# A helical minibinder against a RelE/ParE family toxin

The target is a type II toxin-antitoxin system toxin of the RelE/ParE family, from Flavobacterium. The site spans a helix near its N-terminus, a strand with neighboring loops, and its C-terminal region. The binder has 63 residues and forms two helices. Every structure and every effect on binding described here is a computed prediction, not a measurement.

Target sequence: MVKEVVWSEIAELQIKLISELYELQSSKLKAKNLIKEIVTSSMVLKKFPELGTKQEVYPARNYYYRYILTGHYKLIYFISNQSIVIATVFDTRQNPEKLNIFLNENF

Starting binder: QSLLDAINEQVSNSRSYAARARRRREEDGDDDEEVLERINRVEELLDKLDDTLDAAAARERAQ

Here is the predicted structure of the unmutated complex.
Amino acid sequence: MVKEVVWSEIAELQIKLISELYELQSSKLKAKNLIKEIVTSSMVLKKFPELGTKQEVYPARNYYYRYILTGHYKLIYFISNQSIVIATVFDTRQNPEKLNIFLNENF
Amino acid sequence: QSLLDAINEQVSNSRSYAARARRRREEDGDDDEEVLERINRVEELLDKLDDTLDAAAARERAQ
Repeated sequence: MVKEVVWSEIAELQIKLISELYELQSSKLKAKNLIKEIVTSSMVLKKFPELGTKQEVYPARNYYYRYILTGHYKLIYFISNQSIVIATVFDTRQNPEKLNIFLNENF
Repeated sequence: QSLLDAINEQVSNSRSYAARARRRREEDGDDDEEVLERINRVEELLDKLDDTLDAAAARERAQ
């Protein structure tokens, strides 16, 4: 039985935020493509739940968090009895100054 | 250092970006309604994310 991929409320809000920010900085088409890539990457976990790299979480009491990378985005997930839960998605670059520079340079 | 801390930093950075985008729009007299609506949606998502993160942090402290 293939496990369902389930997105946490936090992860759903984060992916929507990523989409809206990308549309503000770039184009609607590029944002849609990015979201499709992120979602498609998560679906691979249905077949290969243990594909992701173990993610150490502090305090270091929980070894079952894992992550996969989609471009510059890290999808952190865990495996439950019935589901693969995407706990969070965030931009590994974490550079607000580059985002500012991009906006300033285009206007 | 926790995962919640990393997400909170992302939220803070995104909120600063949205605020600057709104200010620049006002200073330039930009009337693009679609851009304004997108800024509004970003801020709404950040508010929801803040609420969700606060609830998660409260649950962790209670344990």

Each mutant is built on, and compared with, the best design so far, called the reference. Mutations are always in the binder.

## Around the target's Leu24 and C-terminal region

The first mutant combines Y17H and R38K. Binder Tyr17 rests against target Leu21, Leu24, Gln25, Leu99 and Leu103, while binder Arg38 lies on target Glu23 and Leu24, forming a salt bridge with the glutamate. The substitutions reduce predicted affinity. Lys38 keeps the salt bridge, but His17 only grazes target Gln25. A smaller, more polar ring probably covers these leucines poorly, although the lysine may share the blame.

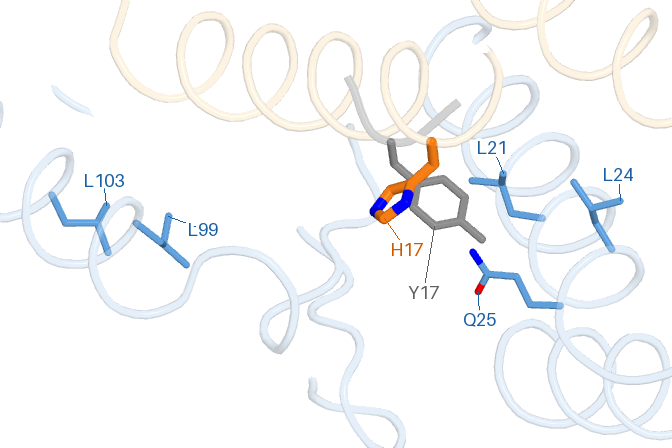
Y17H beside target Leu21, Leu24, Gln25, Leu99 and Leu103, with the old side chain gray, the new one orange and target residues blue. Throughout, dashed lines are the polar contacts of just the one model drawn; the text counts only contacts that most of the models share.

Next come R24N and R41F. Binder Arg24 hydrogen-bonds to the backbone of target Leu103 and touches Phe107; binder Arg41 forms a salt bridge with target Glu20. In the model, this pair seems to hurt binding. Asn24 makes no lasting contact, and Phe41 lies against Glu20 with no charge to offer it. Either loss could account for the decline.

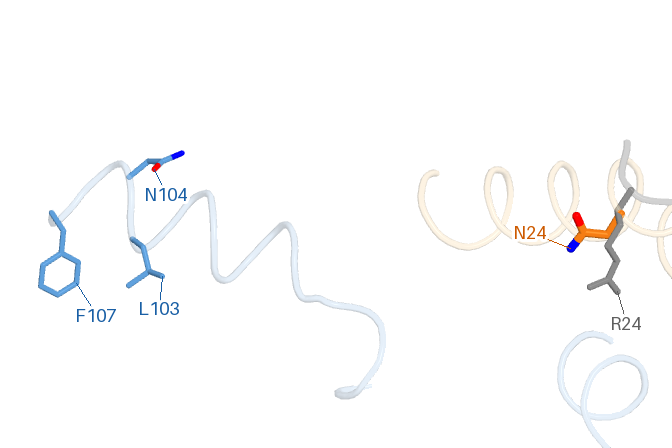
R24N near target Leu103, Asn104 and Phe107.

R20I replaces a binder arginine that hydrogen-bonds to target Asn100. The predicted effect is favorable, and this mutant becomes the reference. Ile20 nestles against target Phe102, Leu103 and Phe107, a greasy patch that plausibly prefers a hydrocarbon side chain. Further along the helix, binder Gln10 trades its hydrogen bond with target Gln14 for one with the backbone of Asp91, and binder Ser14 gains one with target Gln94.

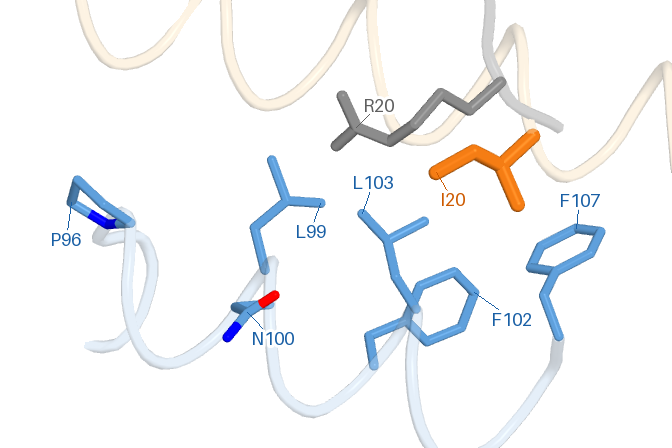
R20I among target Asn100, Phe102, Leu103 and Phe107.

S14Q and R38T alter that serine along with binder Arg38, which now bridges to target Glu20 and Glu23 but also sits near the like charge of Lys28. The prediction is a better binder, and both mutations are carried forward. Binder Gln14 reaches target Leu17 and Leu21, Thr38 rests on target Leu24, and binder Arg41 picks up a salt bridge to Glu23. Added packing, relief of repulsion, or both may be responsible.

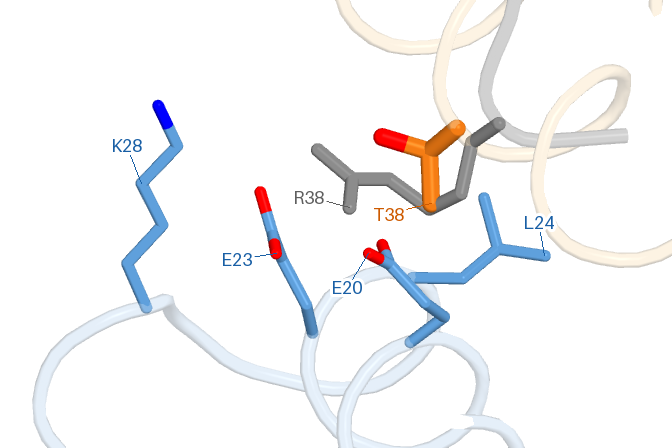
R38T with target Glu20, Glu23, Leu24 and Lys28.

## Along the target's N-terminal helix and the surfaces beside it

L45K and L49R change two leucines on the binder's second helix. Leu45 contacts target Lys16, Leu17 and Glu20, and Leu49 covers target Ile10 and Leu13. The change seems to hurt predicted binding severely, and the model cannot place the binder with any certainty. The likely trouble is that positive charges are forced onto a largely hydrophobic stripe, next to a target lysine.

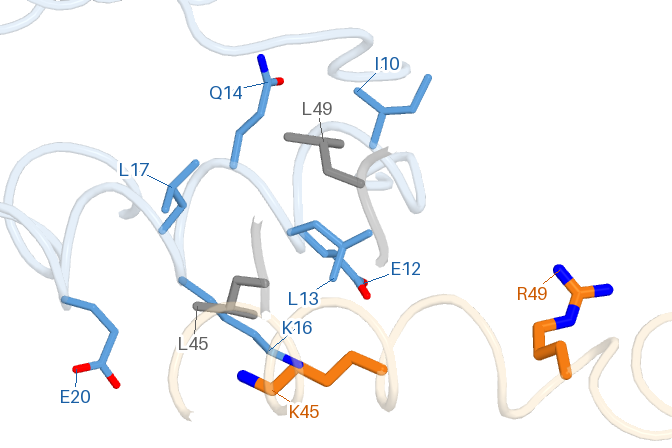
L45K and L49R, overlaid on the reference pose, facing target Ile10, Leu13, Lys16, Leu17 and Glu20.

In the mutant with N13T and I20V, the original binder Asn13 touches target Leu99, and Ile20 by now only brushes target Leu103. The pair appears to have no real effect on modelled binding, so the reference stands. Thr13 meets target Gln94 and Leu99, and Val20 meets Phe107. Valine preserves the branched, nonpolar character of position 20, which may be all it needs.

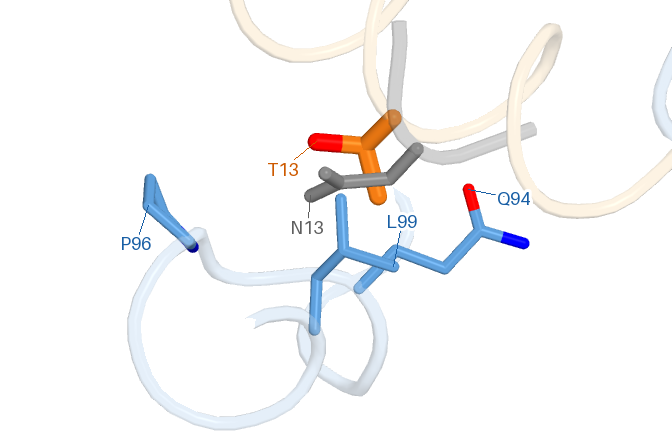
N13T beside target Gln94, Pro96 and Leu99.

A6Y enlarges a binder alanine that sits against target Tyr58 and Phe90. The substitution sharply reduces predicted affinity. Tyr6 keeps contact with Phe90 alone, and neighboring binder Leu3 loses both target rings. There is probably too little room here for a tyrosine, which pushes the start of the helix out of place.

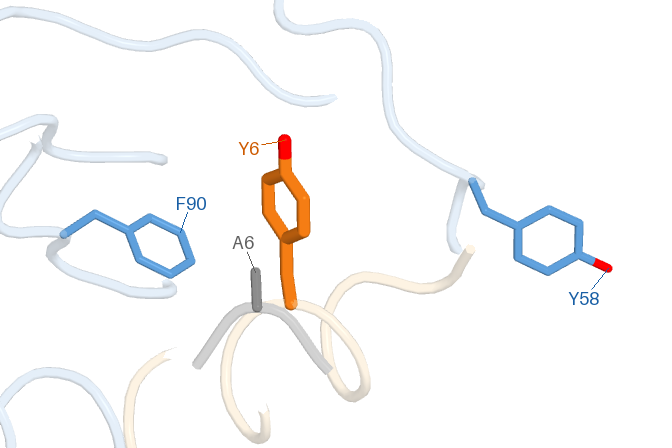
A6Y with target Tyr58 and Phe90.

Q14A and L36S shorten binder Gln14, which lies on target Leu17 and Leu21, and binder Leu36, which has no consistent target contact. Computed binding seems to suffer badly. Ala14 hardly reaches the two leucines, Ser36 stays off the target, and binder Leu3 slips from target Tyr58 and Phe90. Lost packing at position 14 is a plausible cause, but the serine could also weaken the binder's own helix.

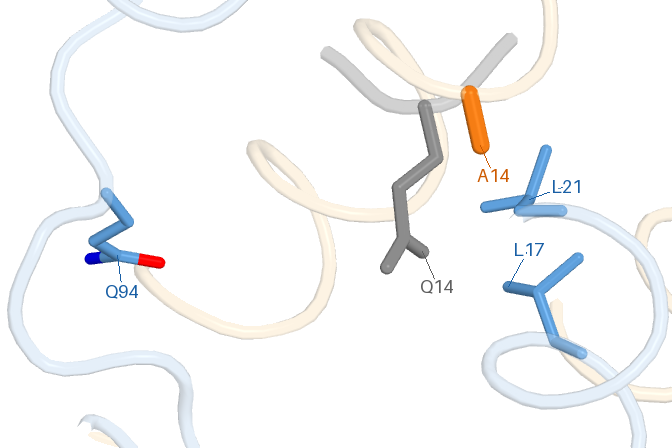
Q14A near target Leu17, Leu21 and Gln94.

K48R and T52A involve binder Lys48, which leans on target Leu13, and Thr52, which touches target Glu9. Their predicted effect is neutral, and neither is kept. Both new side chains hold the same partners, though Arg48 comes near the positive charge of target Lys16. These positions seem tolerant of modest changes.

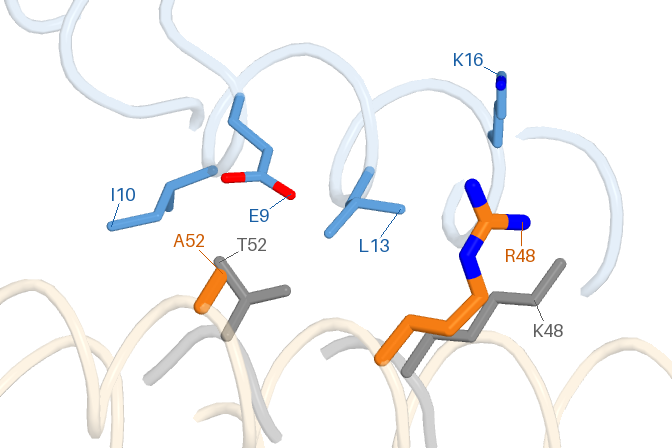
K48R and T52A alongside target Glu9, Ile10, Leu13 and Lys16.

L53M and E60R replace binder Leu53, which contacts target Ile10, and Glu60, which lies clear of the target. The model points to a much worse binder. Met53 still touches Ile10, and Arg60 finds no partner. Elsewhere, binder Leu3 and Ala6 lose target Tyr58, and binder Arg41 loses its bridge to Glu23. The contacts at the mutated positions do not explain so large a drop.

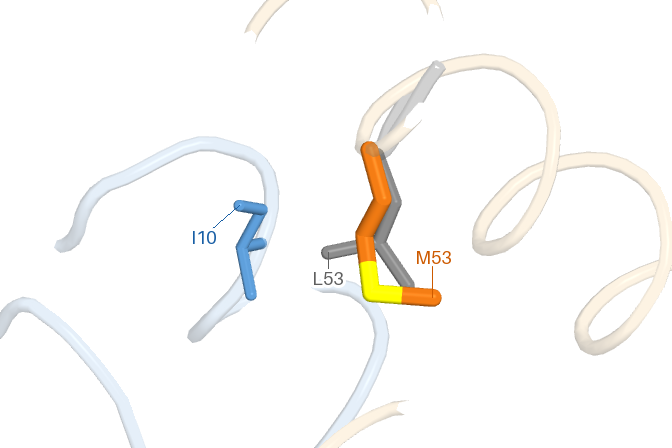
L53M next to target Ile10.

## The target's strand, the Tyr58 loop and the helix face

I7G and V35I act on separate binder helices. Ile7 fits among target Ile10, Thr88 and Phe90, whereas Val35 just skims target Leu24. The change is predicted to hurt greatly, and no dependable bound arrangement emerges. Glycine removes a hydrophobic side chain and also destabilizes helices, making it the likelier culprit, although it is not tested alone.

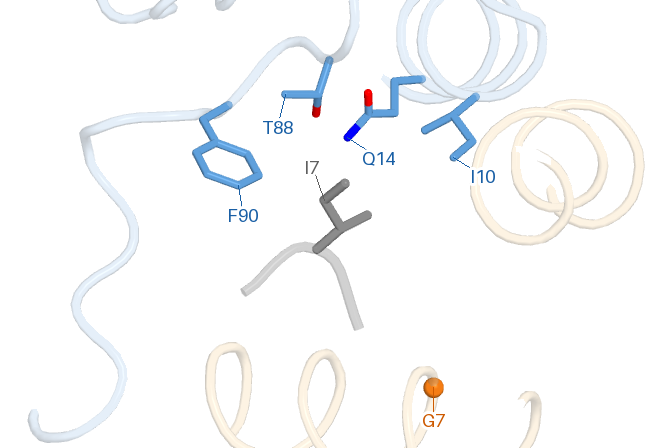
I7G, overlaid on the reference pose, with target Ile10, Gln14, Thr88 and Phe90.

S2A changes a serine just ahead of the binder's first helix, in glancing contact with target Tyr58 and Pro59. It appears to impair modelled binding markedly. Ala2 now lies against Tyr58, while binder Leu3 and Ala6 lose that ring. Serine often caps the start of a helix, so its removal may unsettle this end, but the contacts do not establish that.

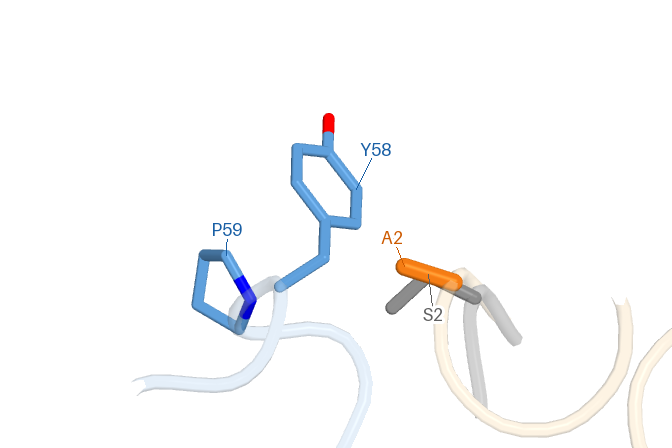
S2A beside target Tyr58 and Pro59.

L3I comes with A56L. Binder Leu3 sits among target Tyr58, Tyr65, Thr88 and Phe90, and binder Ala56 is only just within reach of target Ile10. The substitutions lower predicted affinity. Leu56 does gain a hold on Ile10, but Ile3 shifts to target Val57 and Tyr65, leaving the strand. Isoleucine branches closer to the backbone than leucine and may fit this pocket less well.

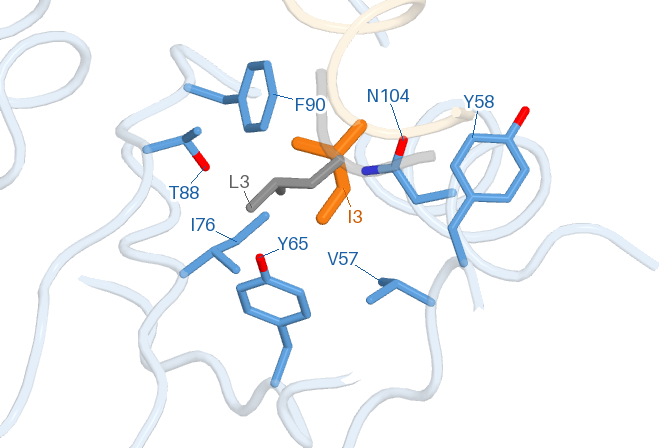
L3I among target Val57, Tyr58, Tyr65, Thr88 and Phe90.

Q10S and L53Y replace binder Gln10, which lies over target Phe90 and hydrogen-bonds to the backbone of Asp91, and Leu53, the neighbor of target Ile10. The pair seems very damaging to predicted binding, leaving the binder's position unresolved. Serine is probably too short to reach the strand backbone, and tyrosine may crowd Ile10. The two effects cannot be separated.

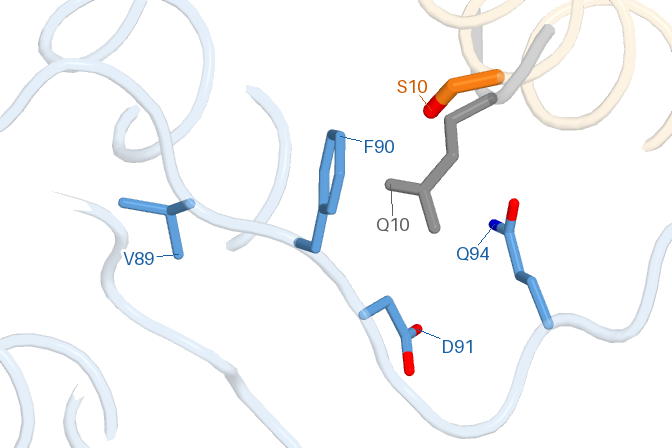
Q10S, overlaid on the reference pose, near target Val89, Phe90, Asp91 and Gln94.

N13L and T52R return to binder Asn13, on target Leu99, and Thr52, on target Glu9. The computed effect is neutral, so the reference is unchanged. Leu13 of the binder spreads over target Gln94, Asn95, Pro96 and Leu99, and Arg52 forms a salt bridge with Glu9. Meanwhile, binder Leu53 loses target Ile10, and binder Leu3 and Ala6 lose Tyr58. Gains and losses may cancel, and losing those Tyr58 contacts evidently does not always bring a net penalty.

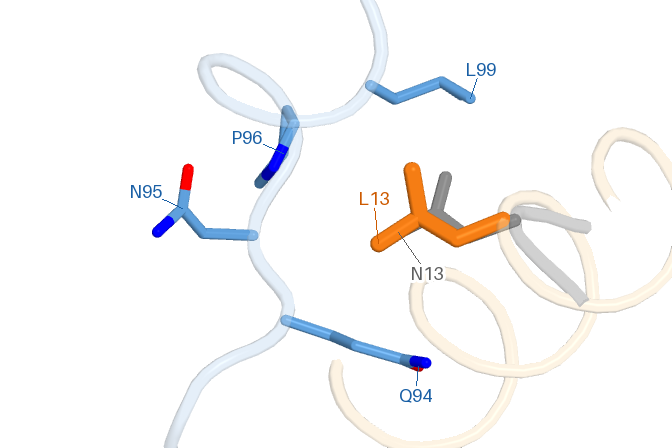
N13L against target Gln94, Asn95, Pro96 and Leu99.

L3D and R41E put acids in place of binder Leu3, in its aromatic pocket, and Arg41, which bridges to target Glu20 and Glu23. The prediction is a far poorer binder, with no reliable docking position. Both mutations offer a likely reason: Asp3 would bury a charge among target rings, and Glu41 would face the target's glutamates.

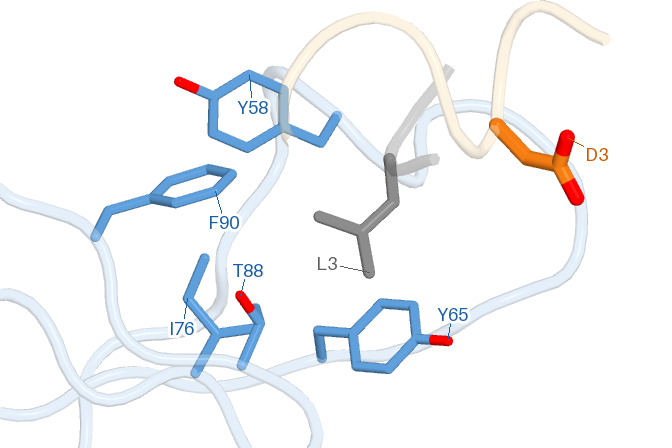
L3D, overlaid on the reference pose, amid target Tyr58, Tyr65, Ile76, Thr88 and Phe90.

Q1M and V42A change binder Gln1, which has no stable partner, and Val42, which presses on target Leu17, Glu20 and Leu21. The change seems to help predicted binding, and this mutant becomes the reference. Met1 brushes target Tyr58, and Ala42 only lightly touches the valine's former partners. Binder Gln10 gains hydrogen bonds to target Gln14 and the Val89 backbone, and binder Gln14 also bonds to target Gln14. Binder Glu34 moves away from the like charge of target Glu23, while Arg41 loses its bridge there. A smaller residue at 42 may let the helices settle differently, though Met1 could contribute.

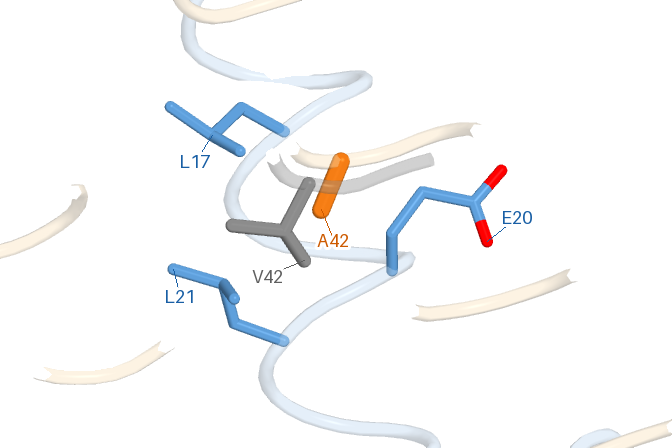
V42A facing target Leu17, Glu20 and Leu21.

## The whole interface

This last reference is the best design overall. It carries Q1M, S14Q, R20I, R38T and V42A, has a confidently modelled interface, and is predicted to bind far better than the starting design.

Final binder: MSLLDAINEQVSNQRSYAAIARRRREEDGDDDEEVLETINRAEELLDKLDDTLDAAAARERAQ

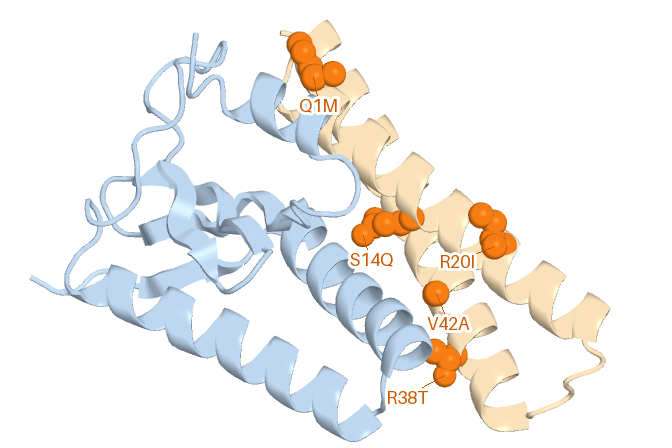
The final complex, with the target pale blue, the binder pale orange and side chains that differ from the start shown as orange spheres.

The predictions favor a binder that covers both the target's Phe90 region and the hydrophobic stripe from Ile10 to Leu24. On the binder's first helix, that means leucine at 3, a small residue at 6 and isoleucine at 7 around target Phe90, with serine kept at 2. Glutamines at 10 and 14 supply reach, hydrogen-bonding to target Gln14 and, from position 10, to the strand backbone. Tyrosine at 17 covers target Leu21 and Leu24. A branched nonpolar residue is favored at 20, although it has no steady contact in the final model.

On the second helix, the favored design lays binder leucines 45, 46, 49 and 53 along target Ile10, Leu13 and Leu17, has compact residues at 38 and 42, and keeps Arg41 opposite target Glu20. Binder positions 13, 48 and 52 appear more forgiving. Many of these preferences rest on paired mutations and are therefore tentative. The predictions argue against charges on the hydrophobic surfaces, an acid facing target Glu20 and Glu23, bulk at binder position 6, and shortening the side chains at 7, 10 and 14.